# Mutations at the interface of a minibinder and a DUF3263 protein

The target was a DUF3263 domain-containing protein from an unclassified Rhodococcus.

Target sequence: MRTTPHSRETFDLVNFAAKWHPYGGASAEEIMVTFGLTPELYELRLGHALDFYRSEQLHLSQELHRNMRSFCWKRVERRERGCTRTATP

Starting binder sequence: MSEEELLEILWDIYYDAMMPSINDRTFKLIIREAARILKRYLRGKASPRLRRELRKVLRKLERVRVRDPEAEEVKREAIRFIKSVLSQ

Structure prediction before any mutation:
Amino acid sequence: MRTTPHSRETFDLVNFAAKWHPYGGASAEEIMVTFGLTPELYELRLGHALDFYRSEQLHLSQELHRNMRSFCWKRVERRERGCTRTATP
Amino acid sequence: MSEEELLEILWDIYYDAMMPSINDRTFKLIIREAARILKRYLRGKASPRLRRELRKVLRKLERVRVRDPEAEEVKREAIRFIKSVLSQ
Repeated sequence: MRTTPHSRETFDLVNFAAKWHPYGGASAEEIMVTFGLTPELYELRLGHALDFYRSEQLHLSQELHRNMRSFCWKRVERRERGCTRTATP
Repeated sequence: MSEEELLEILWDIYYDAMMPSINDRTFKLIIREAARILKRYLRGKASPRLRRELRKVLRKLERVRVRDPEAEEVKREAIRFIKSVLSQ
């Protein structure tokens, strides 16, 4: 059976994110050194992976999975809010 | 083909569709909807209702216009995959 290239990267991203989660998440520098990704792209790929896969498939407890997903999408949402600036009155 | 193998194919399609290089927002929303339905369908919830929902989203996918060449290729792959699932 074929193994897709995105699956390997996905599990690497999730494992990395789990490692750094207790410390408030990985820094932009660590993300770039490890994956060659901007924080924006990293968070999007991570968030979509956490949404797509079940905890069992990612080797995460249900609690950690839920917390990581919430944390990730809050950062994505905050970043998008900053990009869609509201006009100052 | 096994549930796991089908879900891996779905992940590849979803991954490609969600790349920031693709700017077709409506397309991305349709792919998200399709993935949600397909995950339930493939995990043994293949009810007549889910089948109808899957056909509805397939029609949305067939109708959506995409501008990015990458999106057109992903769209074709997604349509082919959904049709294959429905033919089972």

Every structure and binding outcome described here was computed rather than measured.

## The binder's first helix and Lys39

The first variant combined Y14V, Y15M, D16V and K39R and was predicted to bind worse than its parent, the starting design. In the parent, binder Tyr14 lay against target His48 and Phe52, Tyr15 hydrogen-bonded to target Arg45, and Lys39 touched target Phe52. The variant could not be placed reliably, so the loss of aromatic packing was only a possible cause.

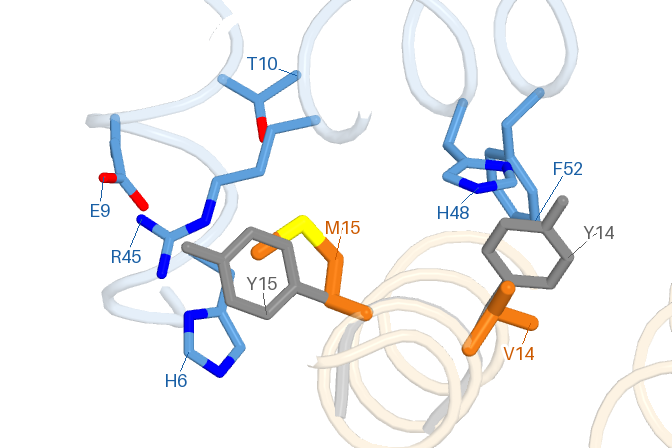
Y15M and Y14V overlaid on the parent's pose, with old side chains in gray, new ones in orange and target residues, including Arg45, His48 and Phe52, in blue. These views use one predicted model apiece and draw its polar contacts as dashes; the text follows the consensus of the predictions, so the two can differ.

Together, E3D, D12M, Y14W and R43E were computed to be unfavorable. Binder Asp12 had touched target His6, and binder Arg43 had sat near the like-charged target Arg54. Reversing that charge might have relieved repulsion, but the combination yielded no dependable complex.

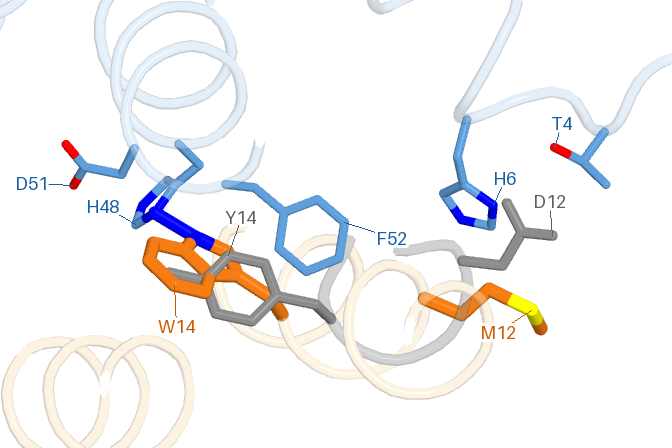
Y14W and D12M beside target His6, His48 and Phe52.

A variant carrying W11Y, D12T and K39H was predicted to bind worse. Binder Trp11 had nestled among target His6, Thr10, His48, Ala49, Phe52 and Tyr53, hydrogen-bonding to Thr10. Tyrosine's hydroxyl may have suited this pocket poorly, although the variant's position was too uncertain to tell.

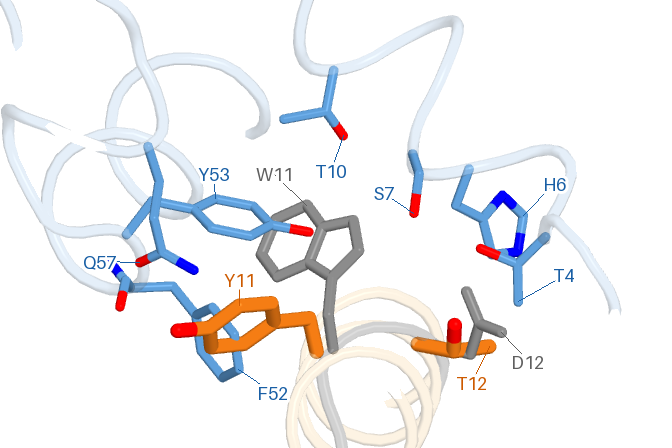
W11Y and D12T on the parent's pose, with target His6, Thr10, Phe52 and Tyr53.

Pairing Y15E with K39Q was computed to be unfavorable, leaving the starting design as the parent. The mutations removed a ring that had rested on target His6 and Arg45 and shortened the side chain beside target Phe52. Glutamate could in principle pair with that arginine, but no reliable structure supported this.

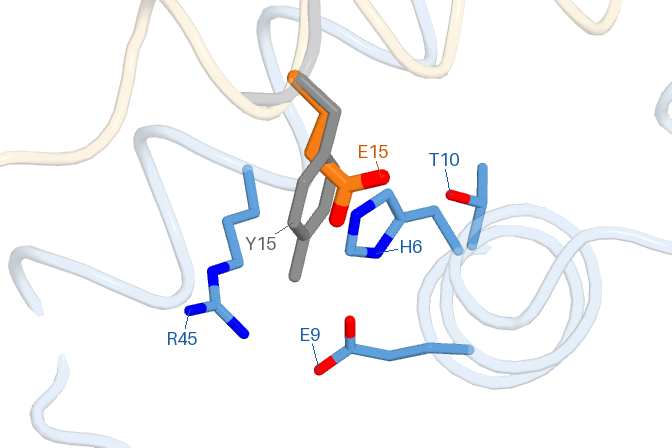
Y15E on the parent's pose, near target His6, Glu9 and Arg45.

## The target's N-terminal segment and Arg45

With E8D and D12E, the design was predicted to bind better and became the parent. Binder Glu8 had hydrogen-bonded to target Ser7, whereas Asp8 formed a salt bridge with target Arg2 and a hydrogen bond to target Tyr53. Binder Asp12 had merely touched target His6, but the longer Glu12 hydrogen-bonded to target Thr4 and His6, including the latter's backbone. Binder Glu4 also gained a salt bridge to target Arg2. Since both mutations preserved charge, the benefit probably came from better placement of the carboxylates.

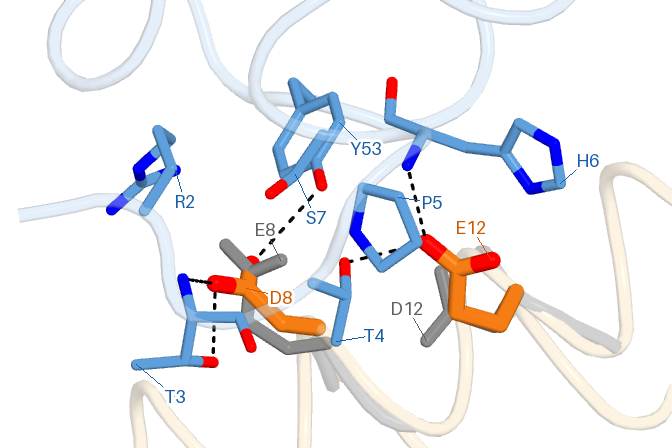
D12E and E8D with target Arg2, Thr4, His6, Ser7 and Tyr53.

The set E4Q, E5V, Y15T and K39Y was computed to be strongly unfavorable. In the parent, binder Glu4 paired with target Arg2, Tyr15 hydrogen-bonded to target Glu9 and Arg45, and Lys39 to the backbone of target Asp51 and Phe52. The replacements may have disrupted all these polar links, though their own contacts could not be established.

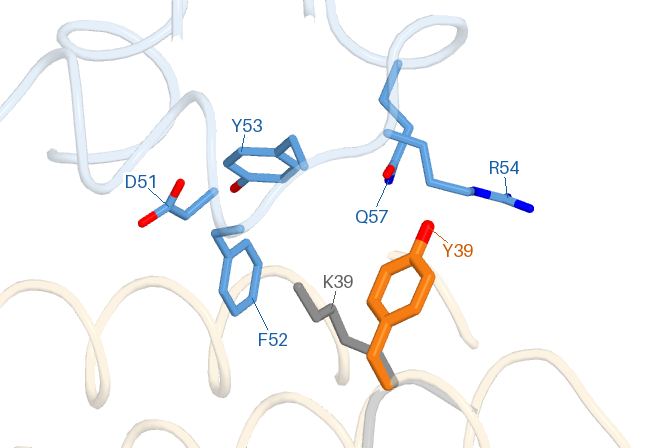
K39Y on the parent's pose, beside target Asp51, Phe52 and Arg54.

The variant bearing L7R, I9E, Y15L and E77D was predicted to bind better, and all four mutations were carried forward. Binder Leu7 had only grazed the target, while Arg7 lay against target Phe52, Tyr53 and Gln57. Binder Leu15 still met target Arg45 but gave up the tyrosine's hydrogen bonds, and binder Glu9 and Asp77 made no steady contact. Elsewhere, binder Trp11 lost contact with target His6 and Ser7, and binder Arg43 lost a hydrogen bond to target Gln57. The reach of Arg7 plausibly outweighed these losses, but its effect was not isolated.

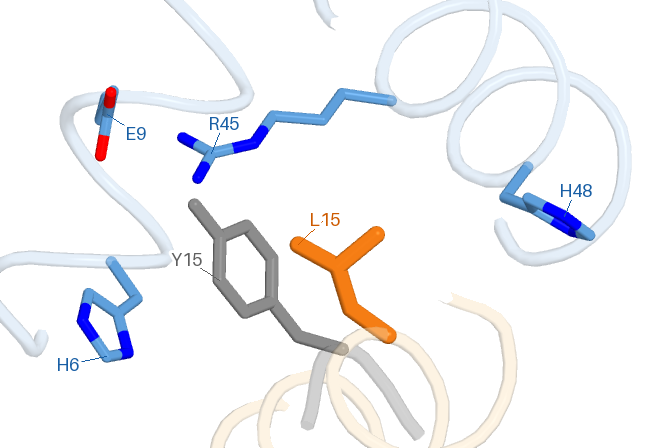
Y15L among target His6, Glu9, Arg45 and His48.

## Around target His48 and Phe52

Introducing R7I, E12D and Y14L was computed to be highly unfavorable. Each mutation shortened a contacting binder residue: Arg7 had reached target Phe52, Tyr53 and Gln57, Glu12 target Thr4 and His6, and Tyr14 target His48 and Phe52. Lost reach was a reasonable explanation, though no trustworthy complex was available to check it.

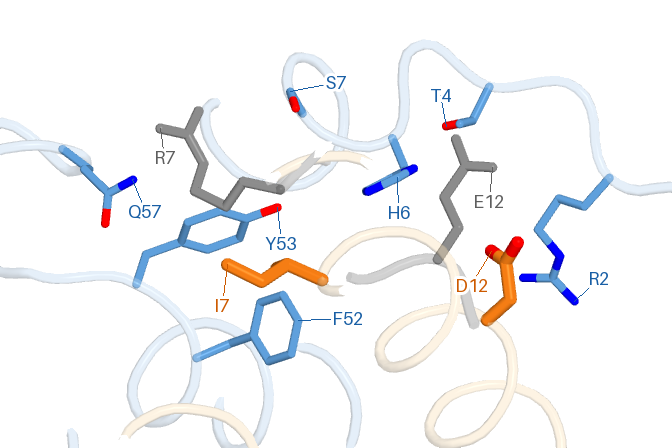
E12D and R7I with target Thr4, His6, Phe52 and Gln57.

The mutations D16E, S21N and A35V were computed to be favorable and passed into the parent. On the binder's second helix, Val35 reached target Phe52, which Ala35 had not, and binder Tyr14 gained a hydrogen bond to target His48. Binder positions 16 and 21 had no steady target contact before or after. Fuller hydrophobic packing around the target's phenyl ring was thus the likeliest cause, although indirect effects remained possible.

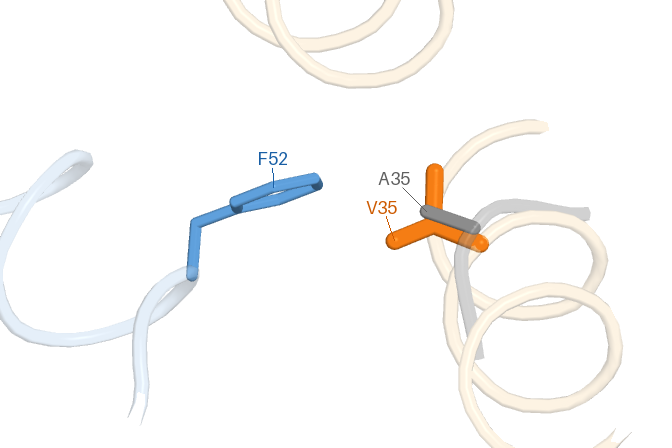
A35V next to target Phe52.

When D8N, E12T and Y14V were combined, the design was predicted to bind far worse. Binder Asp8 only brushed the target in this parent, whereas Glu12 touched target His6 and Tyr14 engaged target His48 and Phe52. No binding mode was resolved, but threonine and valine are short and β-branched, and may have cost both contact and helix stability.

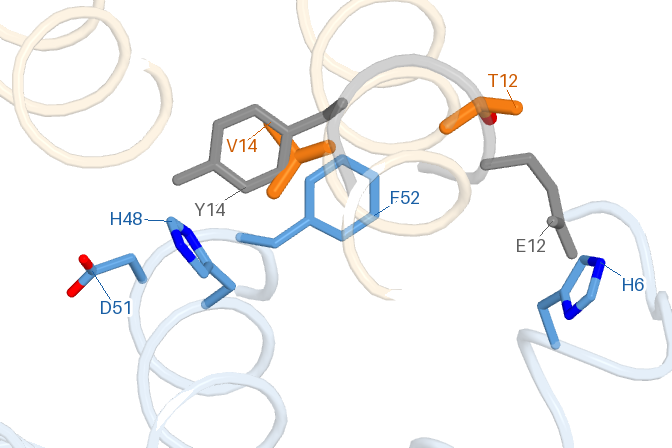
Y14V and E12T beside target His6, His48 and Phe52.

Much worse binding was predicted for L10I, M19P and K39R. Binder Leu10 and Lys39 had both rested on target Phe52, with the lysine also hydrogen-bonding to its backbone, and Met19 in the binder's loop had touched target Arg45. The variant's placement was uncertain, so a poorer fit around that ring could not be distinguished from a loop distorted by proline.

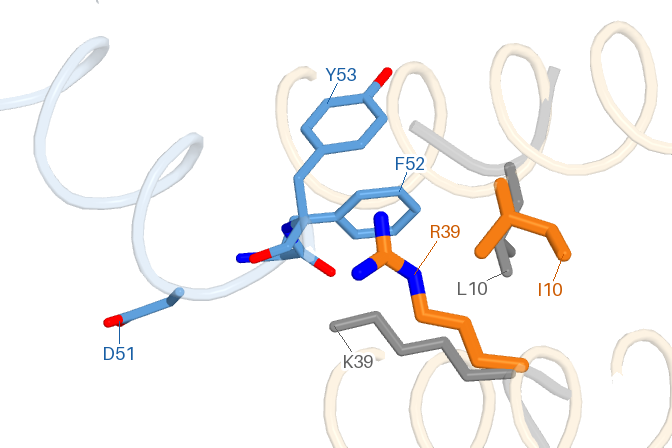
K39R and L10I on the parent's pose, with target Asp51, Phe52 and Tyr53.

The combination of Y14F, L15V and R43F was computed to be markedly unfavorable. Binder Phe14 lacked the hydroxyl with which tyrosine could bond to target His48, Val15 offered less reach toward target Arg45, and Phe43 removed the like charge near target Arg54. The hydroxyl may have mattered, but three simultaneous changes and an unreliable complex left this open.

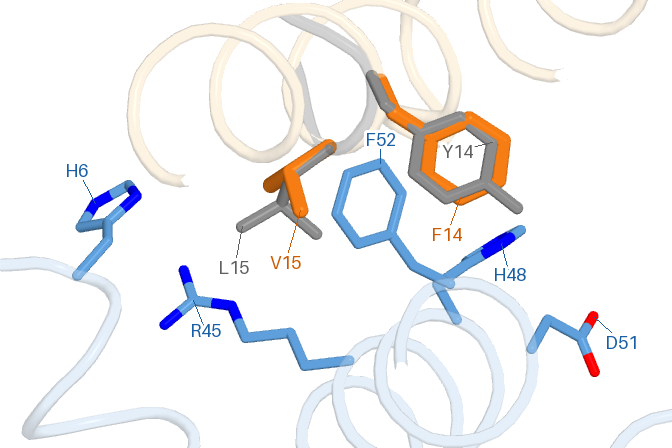
Y14F and L15V on the parent's pose, near target Arg45, His48 and Phe52.

## The edges near target Gln57 and Leu44

A variant with R7L, M19S, R32K and S87A was predicted to bind far worse. Binder Arg7 had lain against target Phe52 and Gln57, but Leu7 scarcely reached the former. Binder Ser19 lost the methionine's contact with target Arg45, Lys32 lost a marginal one with target His48, and position 87 stayed out of contact. Binder Arg43 newly leaned on the like-charged target Arg54. These changes suggested that long side chains at the edges helped support the interface.

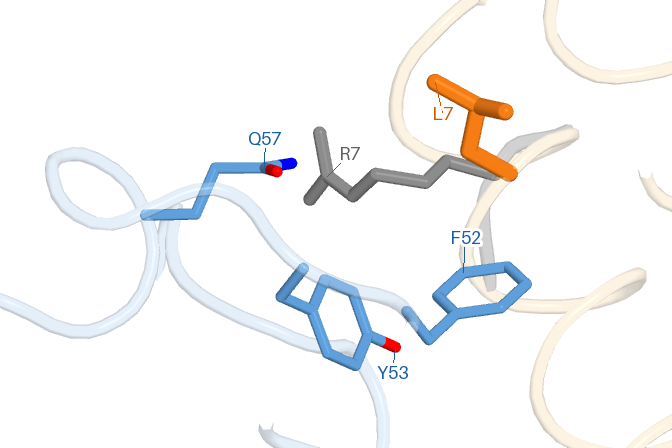
R7L with target Phe52, Tyr53 and Gln57.

The pair P20E and K39E was computed to be strongly unfavorable. Binder Pro20 had made a nonpolar contact with target Leu44, and Lys39 had hydrogen-bonded to the backbone of target Phe52. A carboxylate suits neither role, which offered a likely explanation, although the new contacts could not be determined.

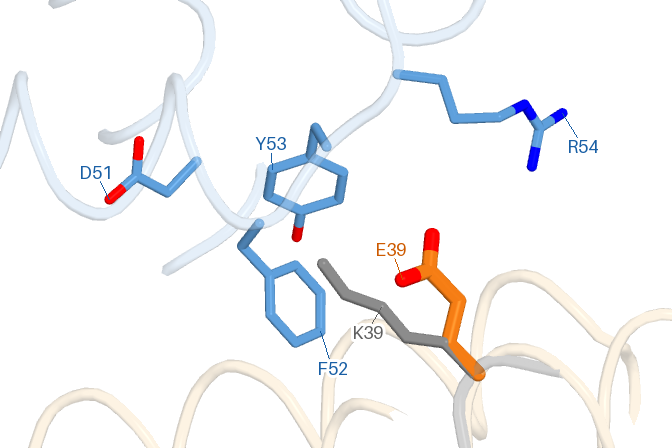
K39E on the parent's pose, beside target Asp51, Phe52 and Arg54.

## The face of the first helix and the target's aromatic pocket

E12P together with Y14M gave a design predicted to bind much worse. Binder Glu12 had touched target His6, and Tyr14 had spanned target His48 and Phe52. The variant found no convincing position, perhaps because proline disrupted the helix while methionine supplied neither a ring nor a hydroxyl.

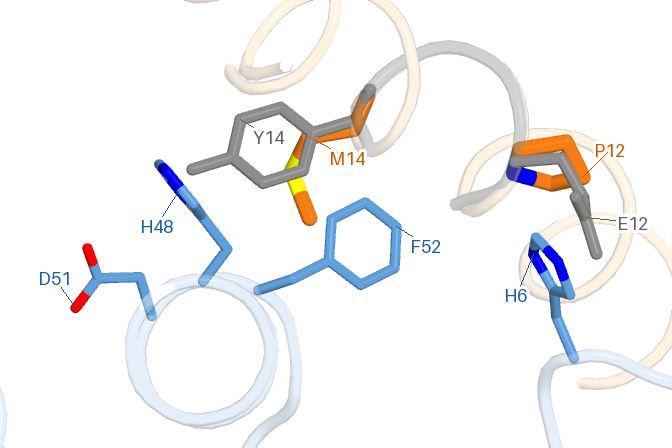
Y14M and E12P on the parent's pose, with target His6, His48 and Phe52.

The mutations E12M, L15P, M18T and R32M were computed to be highly unfavorable. Binder Glu12, Leu15 and Met18 had formed a stripe meeting target His6, Arg45 and His48, respectively, while binder Arg32 was peripheral. Replacing the stripe and placing proline within it probably damaged this face, and no credible complex emerged.

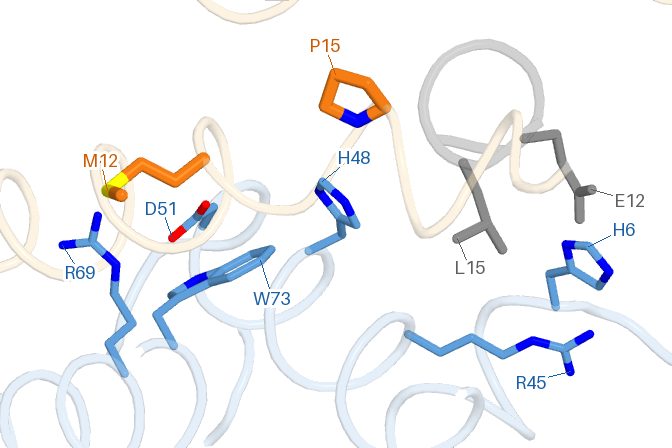
E12M and L15P on the parent's pose, near target His6, Arg45 and His48.

Far worse binding was also predicted for L15P with V35I. Binder Leu15 had contacted target Arg45, and Val35 target Phe52. Proline in the helix was again a suspect, but without a dependable structure, crowding by isoleucine could not be excluded.

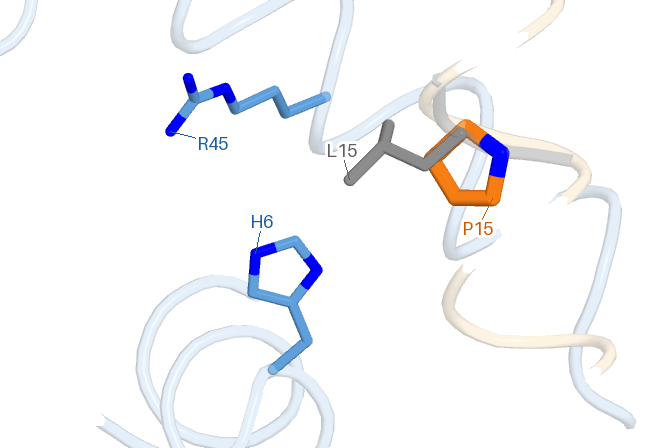
L15P on the parent's pose, with target His6 and Arg45.

The variant carrying W11F, A46P and S84R was predicted to bind better and was kept. Binder Phe11 lost tryptophan's hydrogen bond to target Thr10 but retained the packing against target Thr10, His48, Ala49, Phe52 and Tyr53. Binder Met1, Asp8 and Leu15 gained contacts with target Met1, Ser7 and His48, respectively. The smaller ring may have let the helix settle more closely, although binder Pro46 and Arg84, both outside the interface, could have contributed indirectly.

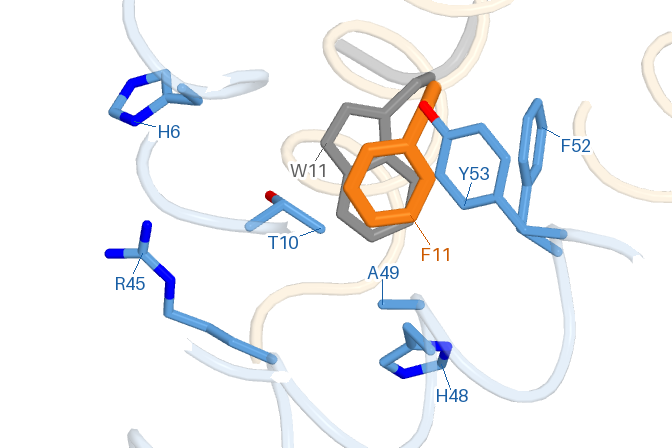
W11F among target Thr10, His48, Ala49, Phe52 and Tyr53.

## The interface as a whole

This last variant was the best overall. Its interface was modelled with confidence, and it was predicted to bind far better than the starting design. It carried L7R, E8D, I9E, W11F, D12E, Y15L, D16E, S21N, A35V, A46P, E77D and S84R.

Final binder sequence: MSEEELRDELFEIYLEAMMPNINDRTFKLIIREAVRILKRYLRGKPSPRLRRELRKVLRKLERVRVRDPEAEEVKRDAIRFIKRVLSQ

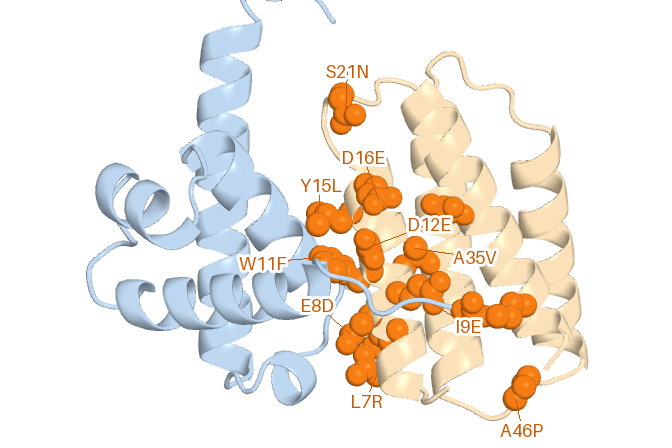
The final complex, with the target in pale blue, the binder in pale orange and side chains that differ from the start as orange spheres.

Because mutations always came in groups, preferences at single positions remained inferences. The predictions favored a binder that surrounded target Phe52 with the long Arg7, the hydrophobic Leu10 and Val35, the aromatic Phe11 and Tyr14, and Lys39, which also bonded to the target backbone. At binder position 11, a nonpolar ring sufficed without a hydrogen bond. Binder Tyr14, Leu15 and Met18 covered target His48, and Pro20 met target Leu44. Toward the target's N-terminus, the favored binder residues were acidic, with the shorter Asp8 beside target Ser7 and Tyr53 and the longer Glu12 against target Thr4 and His6.

The predictions disfavored every variant that replaced binder Tyr14 or Lys39, even conservatively. They also weighed against shortening binder Arg7 or Glu12, and against putting proline or β-branched residues on the contacting face of the first helix.